Student: The target is a DUF2442 domain-containing protein from the Terrabacteria group: MLNFPNVKHVSPLPEQRIEIQYENGETKIFDVSPYIKGSWYGQLANPDIFATVHPAGDTVMWRDGQDIAPHELYELSTPA

The starting antibody Fv, numbered sequentially along each chain, is: VH: EVQLVQSGPELKKPGASVKVSCKASGYNFLNFGINWVRQAPGQGLEWMGWINTLAGKPTYADDFKGRFVFSLDTSVSTAYLQISSLKAEDTAVYYCERATLWDNWGQGTLVTVSS VL: DIQVTQSPSSLSASVGDRVTITCITSTDIRKFLNWYQQKPGKVPKLLISGASNLQPGVPSRFSGSGSGTDFTLTISSLQPEDVATYYCLQFRFLPLTFGQGTKVEIK

All structures and binding effects here are computed rather than measured.

Heavy-chain Gly33→Ala + Thr59→Ile would impair predicted recognition of the target. True?

Tutor: Not true; predicted recognition stays steady. Position 33 in CDR-H1 only grazes target Leu76, with or without the added methyl. In CDR-H2, isoleucine rests against target Leu2, which threonine hardly reached, but this hydrophobic contact brings no evident gain. The starting design stays.

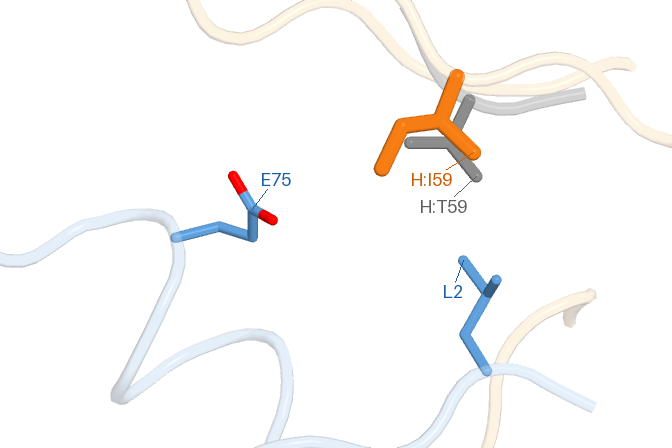
Heavy-chain Thr59→Ile near target Leu2 and Glu75, with the old side chain gray, the new one orange and target residues blue. Throughout, dashed lines are the polar contacts of just the one model drawn; the text goes by what most predictions agree on, which may be fewer bonds.

Student: Does heavy-chain Leu54→Arg outperform the starting design in predicted binding?

Tutor: No, they perform alike. Arginine's longer side chain reaches from CDR-H2 to lie against target Thr78, which leucine only brushed. It forms no salt bridge, and the replacement is not kept.

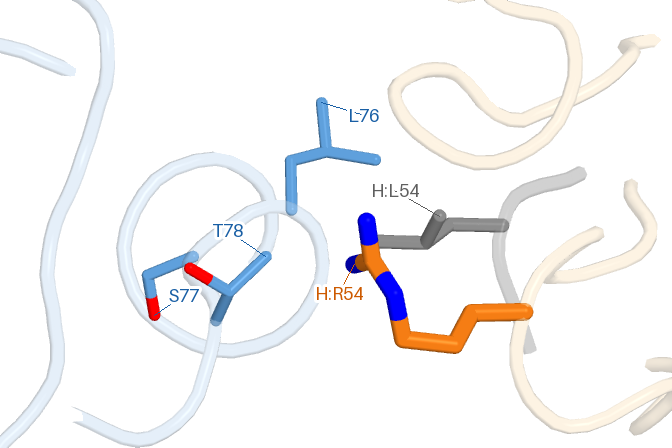
Heavy-chain Leu54→Arg beside target Leu76, Ser77 and Thr78.

Student: Does heavy-chain Thr59→Gly + light-chain Phe32→Trp tend to improve or spoil predicted binding?

Tutor: It spoils it badly, leaving no reliable modelled complex. Heavy-chain Thr59 hardly met the target, whereas light-chain Phe32 in CDR-L1 lay along target Asp67, Ile68, Ala69 and Pro70. Tryptophan may be too bulky there, though glycine could also loosen CDR-H2.

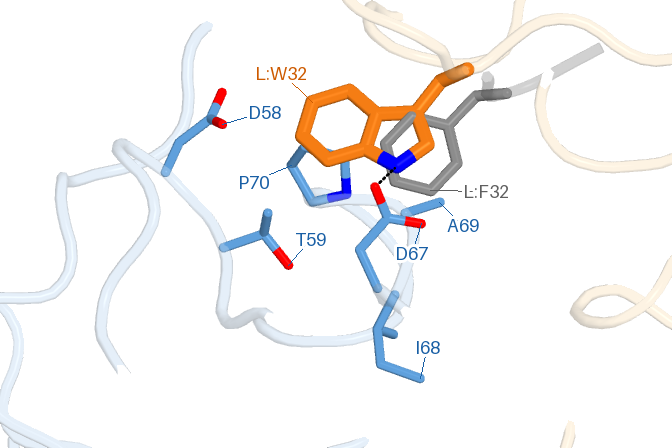
Light-chain Phe32→Trp with target Asp58, Thr59 and Asp67 through Pro70.

Student: Heavy-chain Trp50→Met + light-chain Phe93→Met would impair predicted recognition. True?

Tutor: True, severely, and the binder's placement becomes uncertain. Heavy-chain Trp50 covered the target's helical His71, Glu75 and Leu76, while light-chain Phe93 in CDR-L3 touched target Met1. Flexible methionine probably cannot stand in for a broad, rigid ring, but which loss matters more is unresolved.

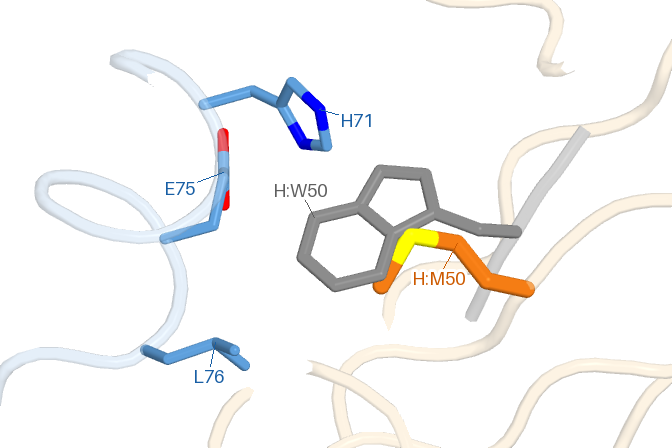
Heavy-chain Trp50→Met with target His71, Glu75 and Leu76.

Student: Does light-chain Arg30→Leu + Leu94→Ala outperform the starting design in predicted binding?

Tutor: No, it falls far behind, with no dependable arrangement of the partners. Arg30 in CDR-L1 formed a salt bridge with target Asp67 and a hydrogen bond to target Ala56's backbone; leucine's side chain can do neither. Leu94 in CDR-L3 nestled against target Leu2, Phe4 and His71, space that alanine would struggle to fill. Either loss could be responsible.

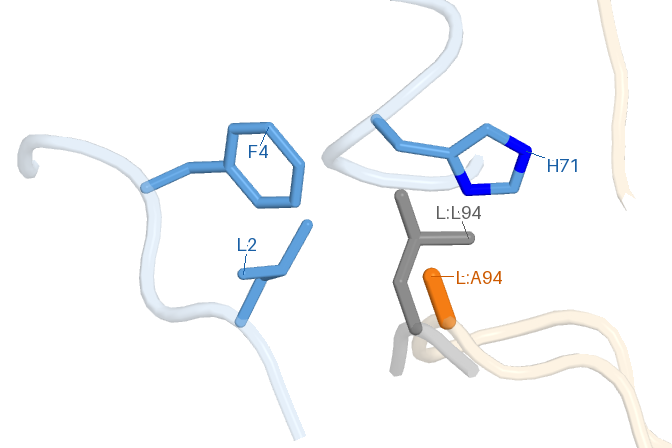
Light-chain Leu94→Ala with target Leu2, Phe4 and His71.

Student: Would heavy-chain Gly33→Gln + Leu101→Asp be expected to help or hurt binding?

Tutor: The prediction is that it hurts. Glutamine now presses on target Leu76, while heavy-chain Trp50 loses that contact and heavy-chain Lys57 loses its salt bridge to target Glu75, which suggests crowding. In CDR-H3, leucine skimmed target Pro34, Tyr35 and Lys37; aspartate only skims the lysine, without forming a salt bridge. The starting design remains ahead.

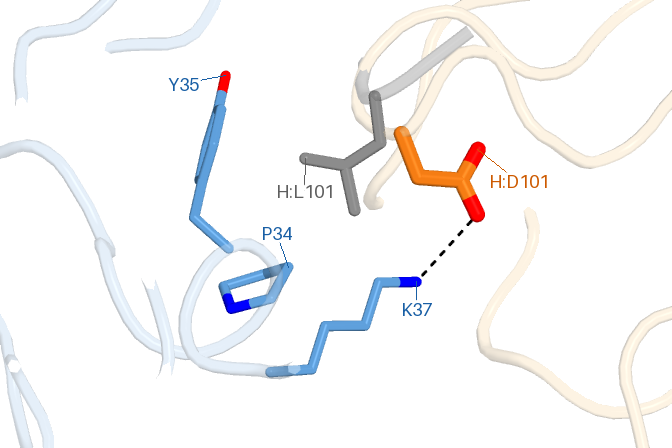
Heavy-chain Leu101→Asp near target Pro34, Tyr35 and Lys37.

Student: Heavy-chain Leu54→Arg + light-chain Lys31→Arg would impair predicted recognition. True?

Tutor: Not true; it is predicted to improve, and both replacements enter the best design so far. Heavy-chain Arg54 again meets target Thr78, and light-chain Arg92 gains contact with target Pro70. Since heavy-chain Leu54→Arg alone was neutral, the CDR-L1 replacement seems to matter, alone or in combination. Yet neither lysine nor arginine there touches the target steadily, so the contacts leave its role unexplained.

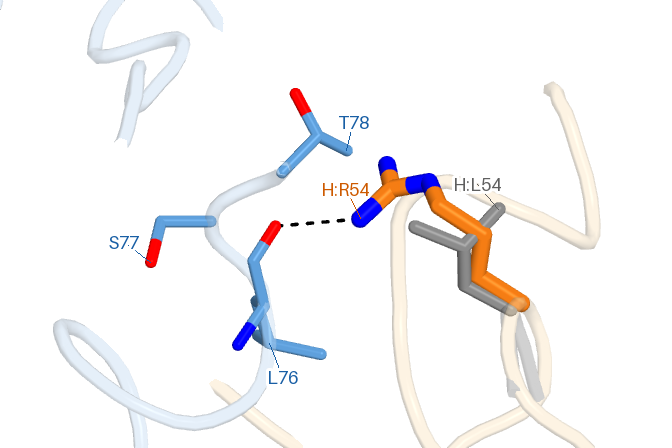
Heavy-chain Leu54→Arg with target Leu76, Ser77 and Thr78.

Student: Does light-chain Arg30→Pro + Arg92→Thr outperform the best design so far in predicted binding?

Tutor: No, it underperforms heavily, and no trustworthy complex emerges. Arg30 paired with target Asp67, and Arg92 in CDR-L3 with target Asp58. Removing both positive charges probably leaves this acidic patch without partners, and proline may also distort CDR-L1.

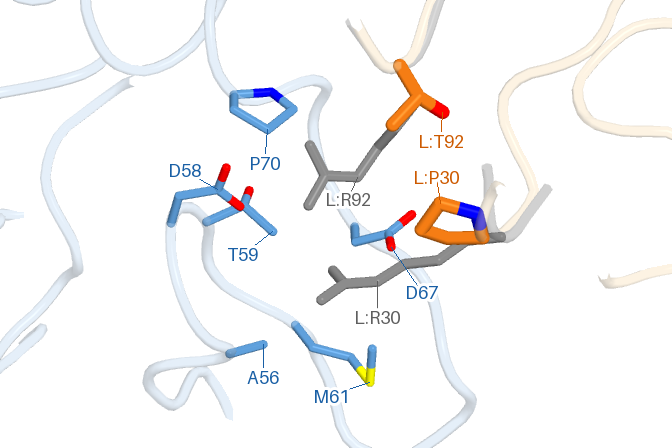
Light-chain Arg30→Pro + Arg92→Thr, overlaid on the earlier design's pose, with target residues including Ala56, Asp58, Asp67 and Pro70.

Student: Does heavy-chain Thr100→Val + light-chain Leu94→Ile tend to improve or spoil predicted binding?

Tutor: It tends to improve it, and both are carried forward. In CDR-H3, valine swaps threonine's hydroxyl for a methyl, keeps contact with target Tyr35 and Glu72, and adds Leu76, though a backbone hydrogen bond to Glu72 goes. Light-chain Ile94 retains target His71 but releases Leu2 and Phe4.

Elsewhere, heavy-chain Arg98 no longer sits near the like-charged target Lys37, and light-chain Arg30 takes over target Asp58 from light-chain Arg92. Better hydrophobic fit and less repulsion are plausible reasons, but neither replacement can claim the credit alone.

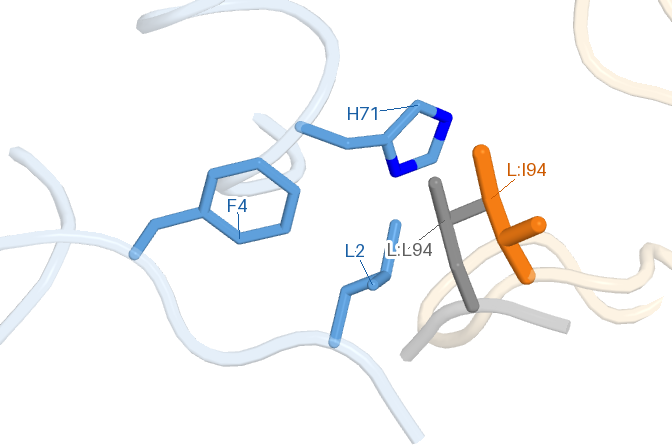
Light-chain Leu94→Ile with target Leu2, Phe4 and His71.

Student: Heavy-chain Arg54→Ile + light-chain Arg92→His would impair predicted recognition. True?

Tutor: Not true; the prediction hardly moves. Isoleucine touches target Leu76 as well as Thr78. Light-chain Arg92 by now only grazes target His71, and histidine instead leans on target Pro70. Neither arginine appears essential at this stage, but the best design so far keeps both.

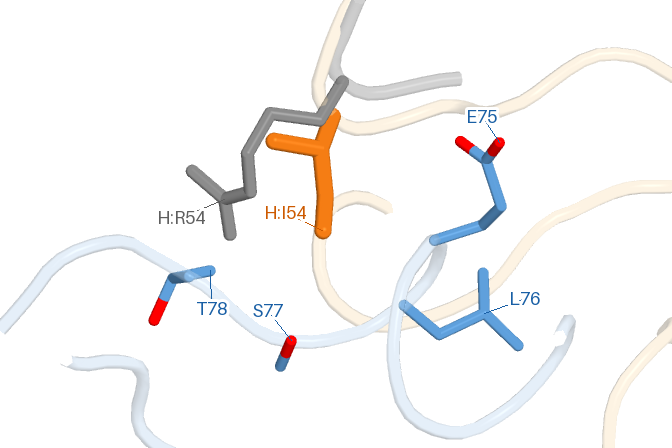
Heavy-chain Arg54→Ile with target Glu75 through Thr78.

Student: Does heavy-chain Leu101→Pro outperform the best design so far in predicted binding?

Tutor: Yes, it outperforms, and it is kept. Leucine rested on target Pro34; proline holds that contact and adds target Lys37. Next door, heavy-chain Trp102 gains contact with target Glu72. Proline's ring restricts the backbone, so it may hold CDR-H3 in a shape that suits this surface.

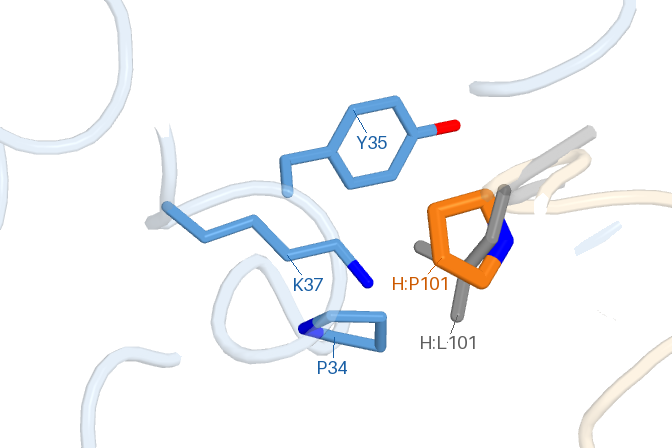
Heavy-chain Leu101→Pro with target Pro34, Tyr35 and Lys37.

Student: Is light-chain Leu54→Asp + Phe91→Leu expected to improve or spoil binding?

Tutor: It is expected to spoil it, so both are dropped. Position 54 in CDR-L2 hydrogen-bonded to target Ser39 through its backbone, and aspartate still bonds to that serine. In CDR-L3, Phe91 lay against target Ala69 and Glu72, which the smaller leucine scarcely reaches. Heavy-chain Pro101 also leaves target Pro34. Lost packing may outweigh the polar contacts gained elsewhere, though the replacements' effects cannot be separated.

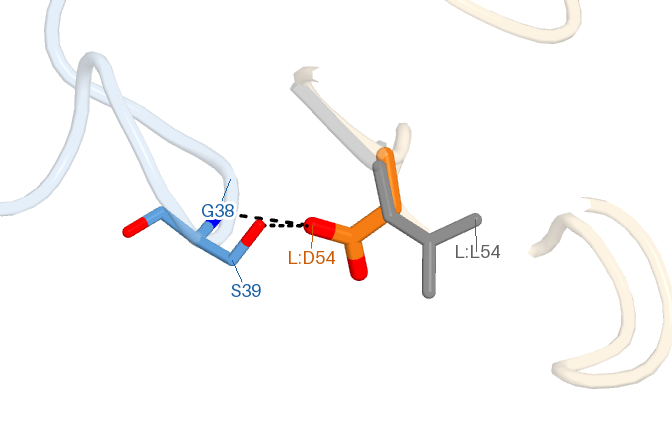
Light-chain Leu54→Asp beside target Gly38 and Ser39.

Student: Light-chain Phe32→His + Asn53→Phe would impair predicted recognition. True?

Tutor: True, and by a wide margin. Histidine gains a hydrogen bond to target Asp67 but loses Ala69. Asn53 in CDR-L2 was hydrogen-bonding to the backbone of target Lys37, Ser39, Trp40 and Tyr41, whereas phenylalanine merely sits against Lys37 and Gly38. Heavy-chain Pro101 and Trp102 lose packing too. The best design so far stands.

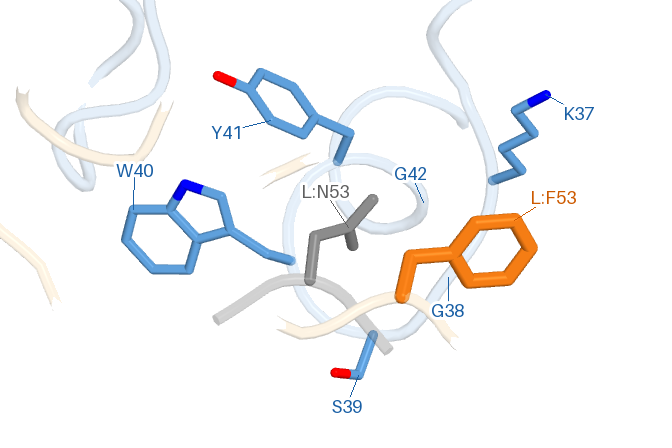
Light-chain Asn53→Phe with target Lys37 through Gly42.

Student: Does light-chain Asn53→Phe alone outperform the best design so far in predicted binding?

Tutor: No, it does far worse, so this replacement is enough for a large loss. The ring touches target Trp40, but the hydrogen bonds vanish, and heavy-chain Val100, heavy-chain Pro101 and light-chain Arg31 each lose a contact. Asparagine's small amide can both donate and accept hydrogen bonds, which probably anchors the target's exposed backbone in a way that a nonpolar ring cannot.

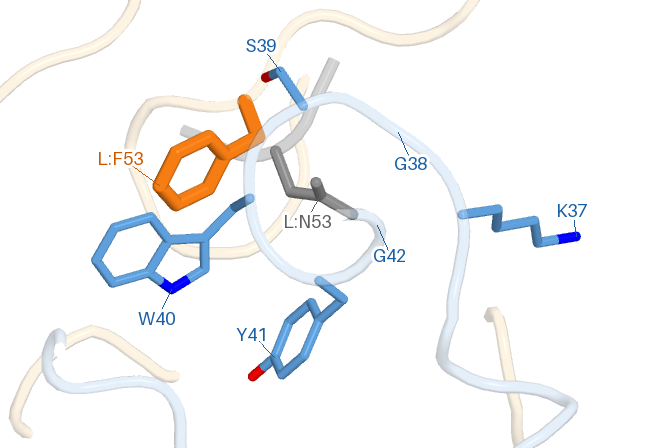
Light-chain Asn53→Phe alone, with target Lys37 through Gly42.

Student: Does heavy-chain Gly33→Ala + light-chain Ser52→Gly tend to improve or spoil predicted binding?

Tutor: It seems to do neither, and is not adopted. Alanine again only brushes target Leu76. In CDR-L2, glycine loses serine's backbone hydrogen bond to target Ser39, while heavy-chain Trp50 gains contact with target His71. That bond looks dispensable, or its loss is offset.

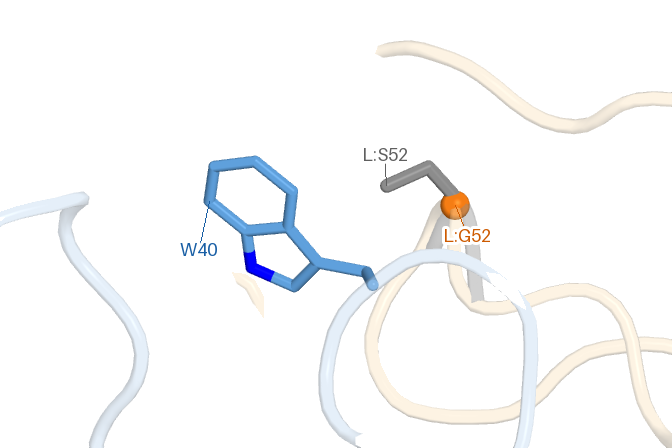
Light-chain Ser52→Gly near target Trp40.

Student: Heavy-chain Asp103→Tyr + light-chain Ser52→Ile would impair predicted recognition. True?

Tutor: True, predicted recognition suffers, and neither is kept. Asp103 in CDR-H3 formed a salt bridge with target Lys37. Tyrosine hydrogen-bonds to that lysine and lies against it, but offers no opposite charge, and heavy-chain Pro101 loses its contact there. Isoleucine keeps the backbone bond to target Ser39 and adds contact with Trp40. The missing charge pair is a likely cause, though isoleucine's bulk could contribute.

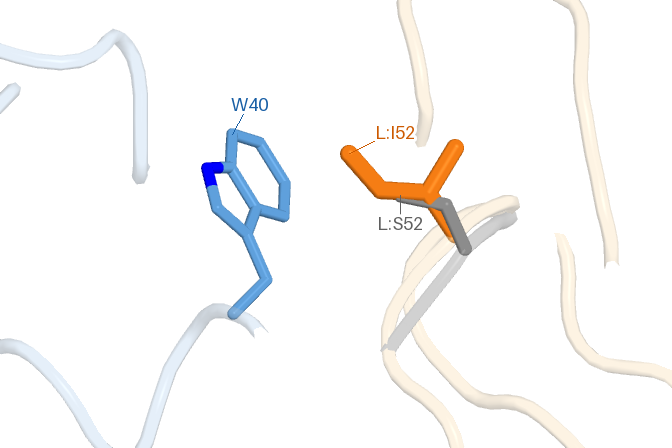
Light-chain Ser52→Ile near target Trp40.

Student: Does light-chain Arg31→Tyr outperform the best design so far in predicted binding?

Tutor: No, it underperforms. Arginine by now lies against target Trp40, and tyrosine does too. Meanwhile, light-chain Arg30 shifts its salt bridge from target Asp58 to Asp67. Arginine's flat, positively charged end may suit the tryptophan ring better than tyrosine does, or than the original lysine did, but the contacts do not establish this.

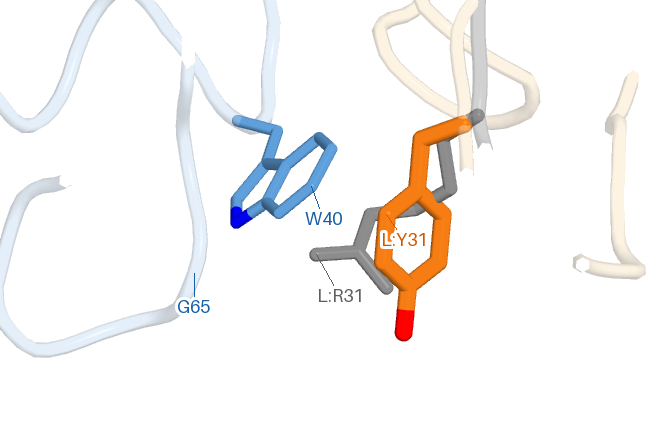
Light-chain Arg31→Tyr with target Trp40 and Gly65.

Student: Which design is best overall?

Tutor: The one carrying heavy-chain Leu54→Arg + Thr100→Val + Leu101→Pro and light-chain Lys31→Arg + Leu94→Ile. It is predicted to bind far better than the start, with a confidently modelled interface.

Its sequence is: VH: EVQLVQSGPELKKPGASVKVSCKASGYNFLNFGINWVRQAPGQGLEWMGWINTRAGKPTYADDFKGRFVFSLDTSVSTAYLQISSLKAEDTAVYYCERAVPWDNWGQGTLVTVSS VL: DIQVTQSPSSLSASVGDRVTITCITSTDIRRFLNWYQQKPGKVPKLLISGASNLQPGVPSRFSGSGSGTDFTLTISSLQPEDVATYYCLQFRFIPLTFGQGTKVEIK

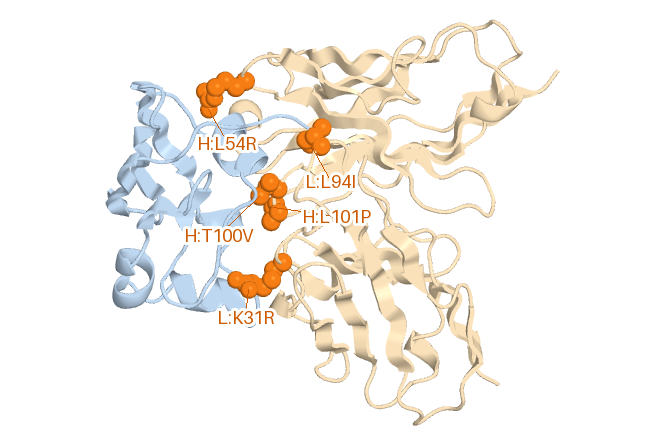
The final complex, with the target pale blue, the binder pale orange and side chains that differ from the start as orange spheres.

Student: What does this target want from a binder?

Tutor: The predictions favor a small hydrogen-bonding side chain against the target backbone from Lys37 to Tyr41, supplied by light-chain Asn53. They also favor compact nonpolar residues in CDR-H3: heavy-chain Pro101 against target Pro34 and Lys37 and, less certainly, heavy-chain Val100 against target Tyr35, Glu72 and Leu76. Light-chain Arg31 is preferred beside target Trp40.

Paired replacements give weaker evidence, but support opposite charges: heavy-chain Asp103 for target Lys37, and light-chain Arg30 for target Asp58 or Asp67. They also support keeping the aromatic rings of heavy-chain Trp50 and light-chain Phe32 and Phe91 along target Asp67 through Leu76, with light-chain Ile94 at target His71. Heavy-chain position 54 appears tolerant.

Avoid phenylalanine at light-chain position 53 and tyrosine at light-chain position 31, and be wary of removing salt bridges, resizing those rings or crowding heavy-chain position 33. An added contact does not by itself improve predicted binding, especially when it displaces a better-matched one.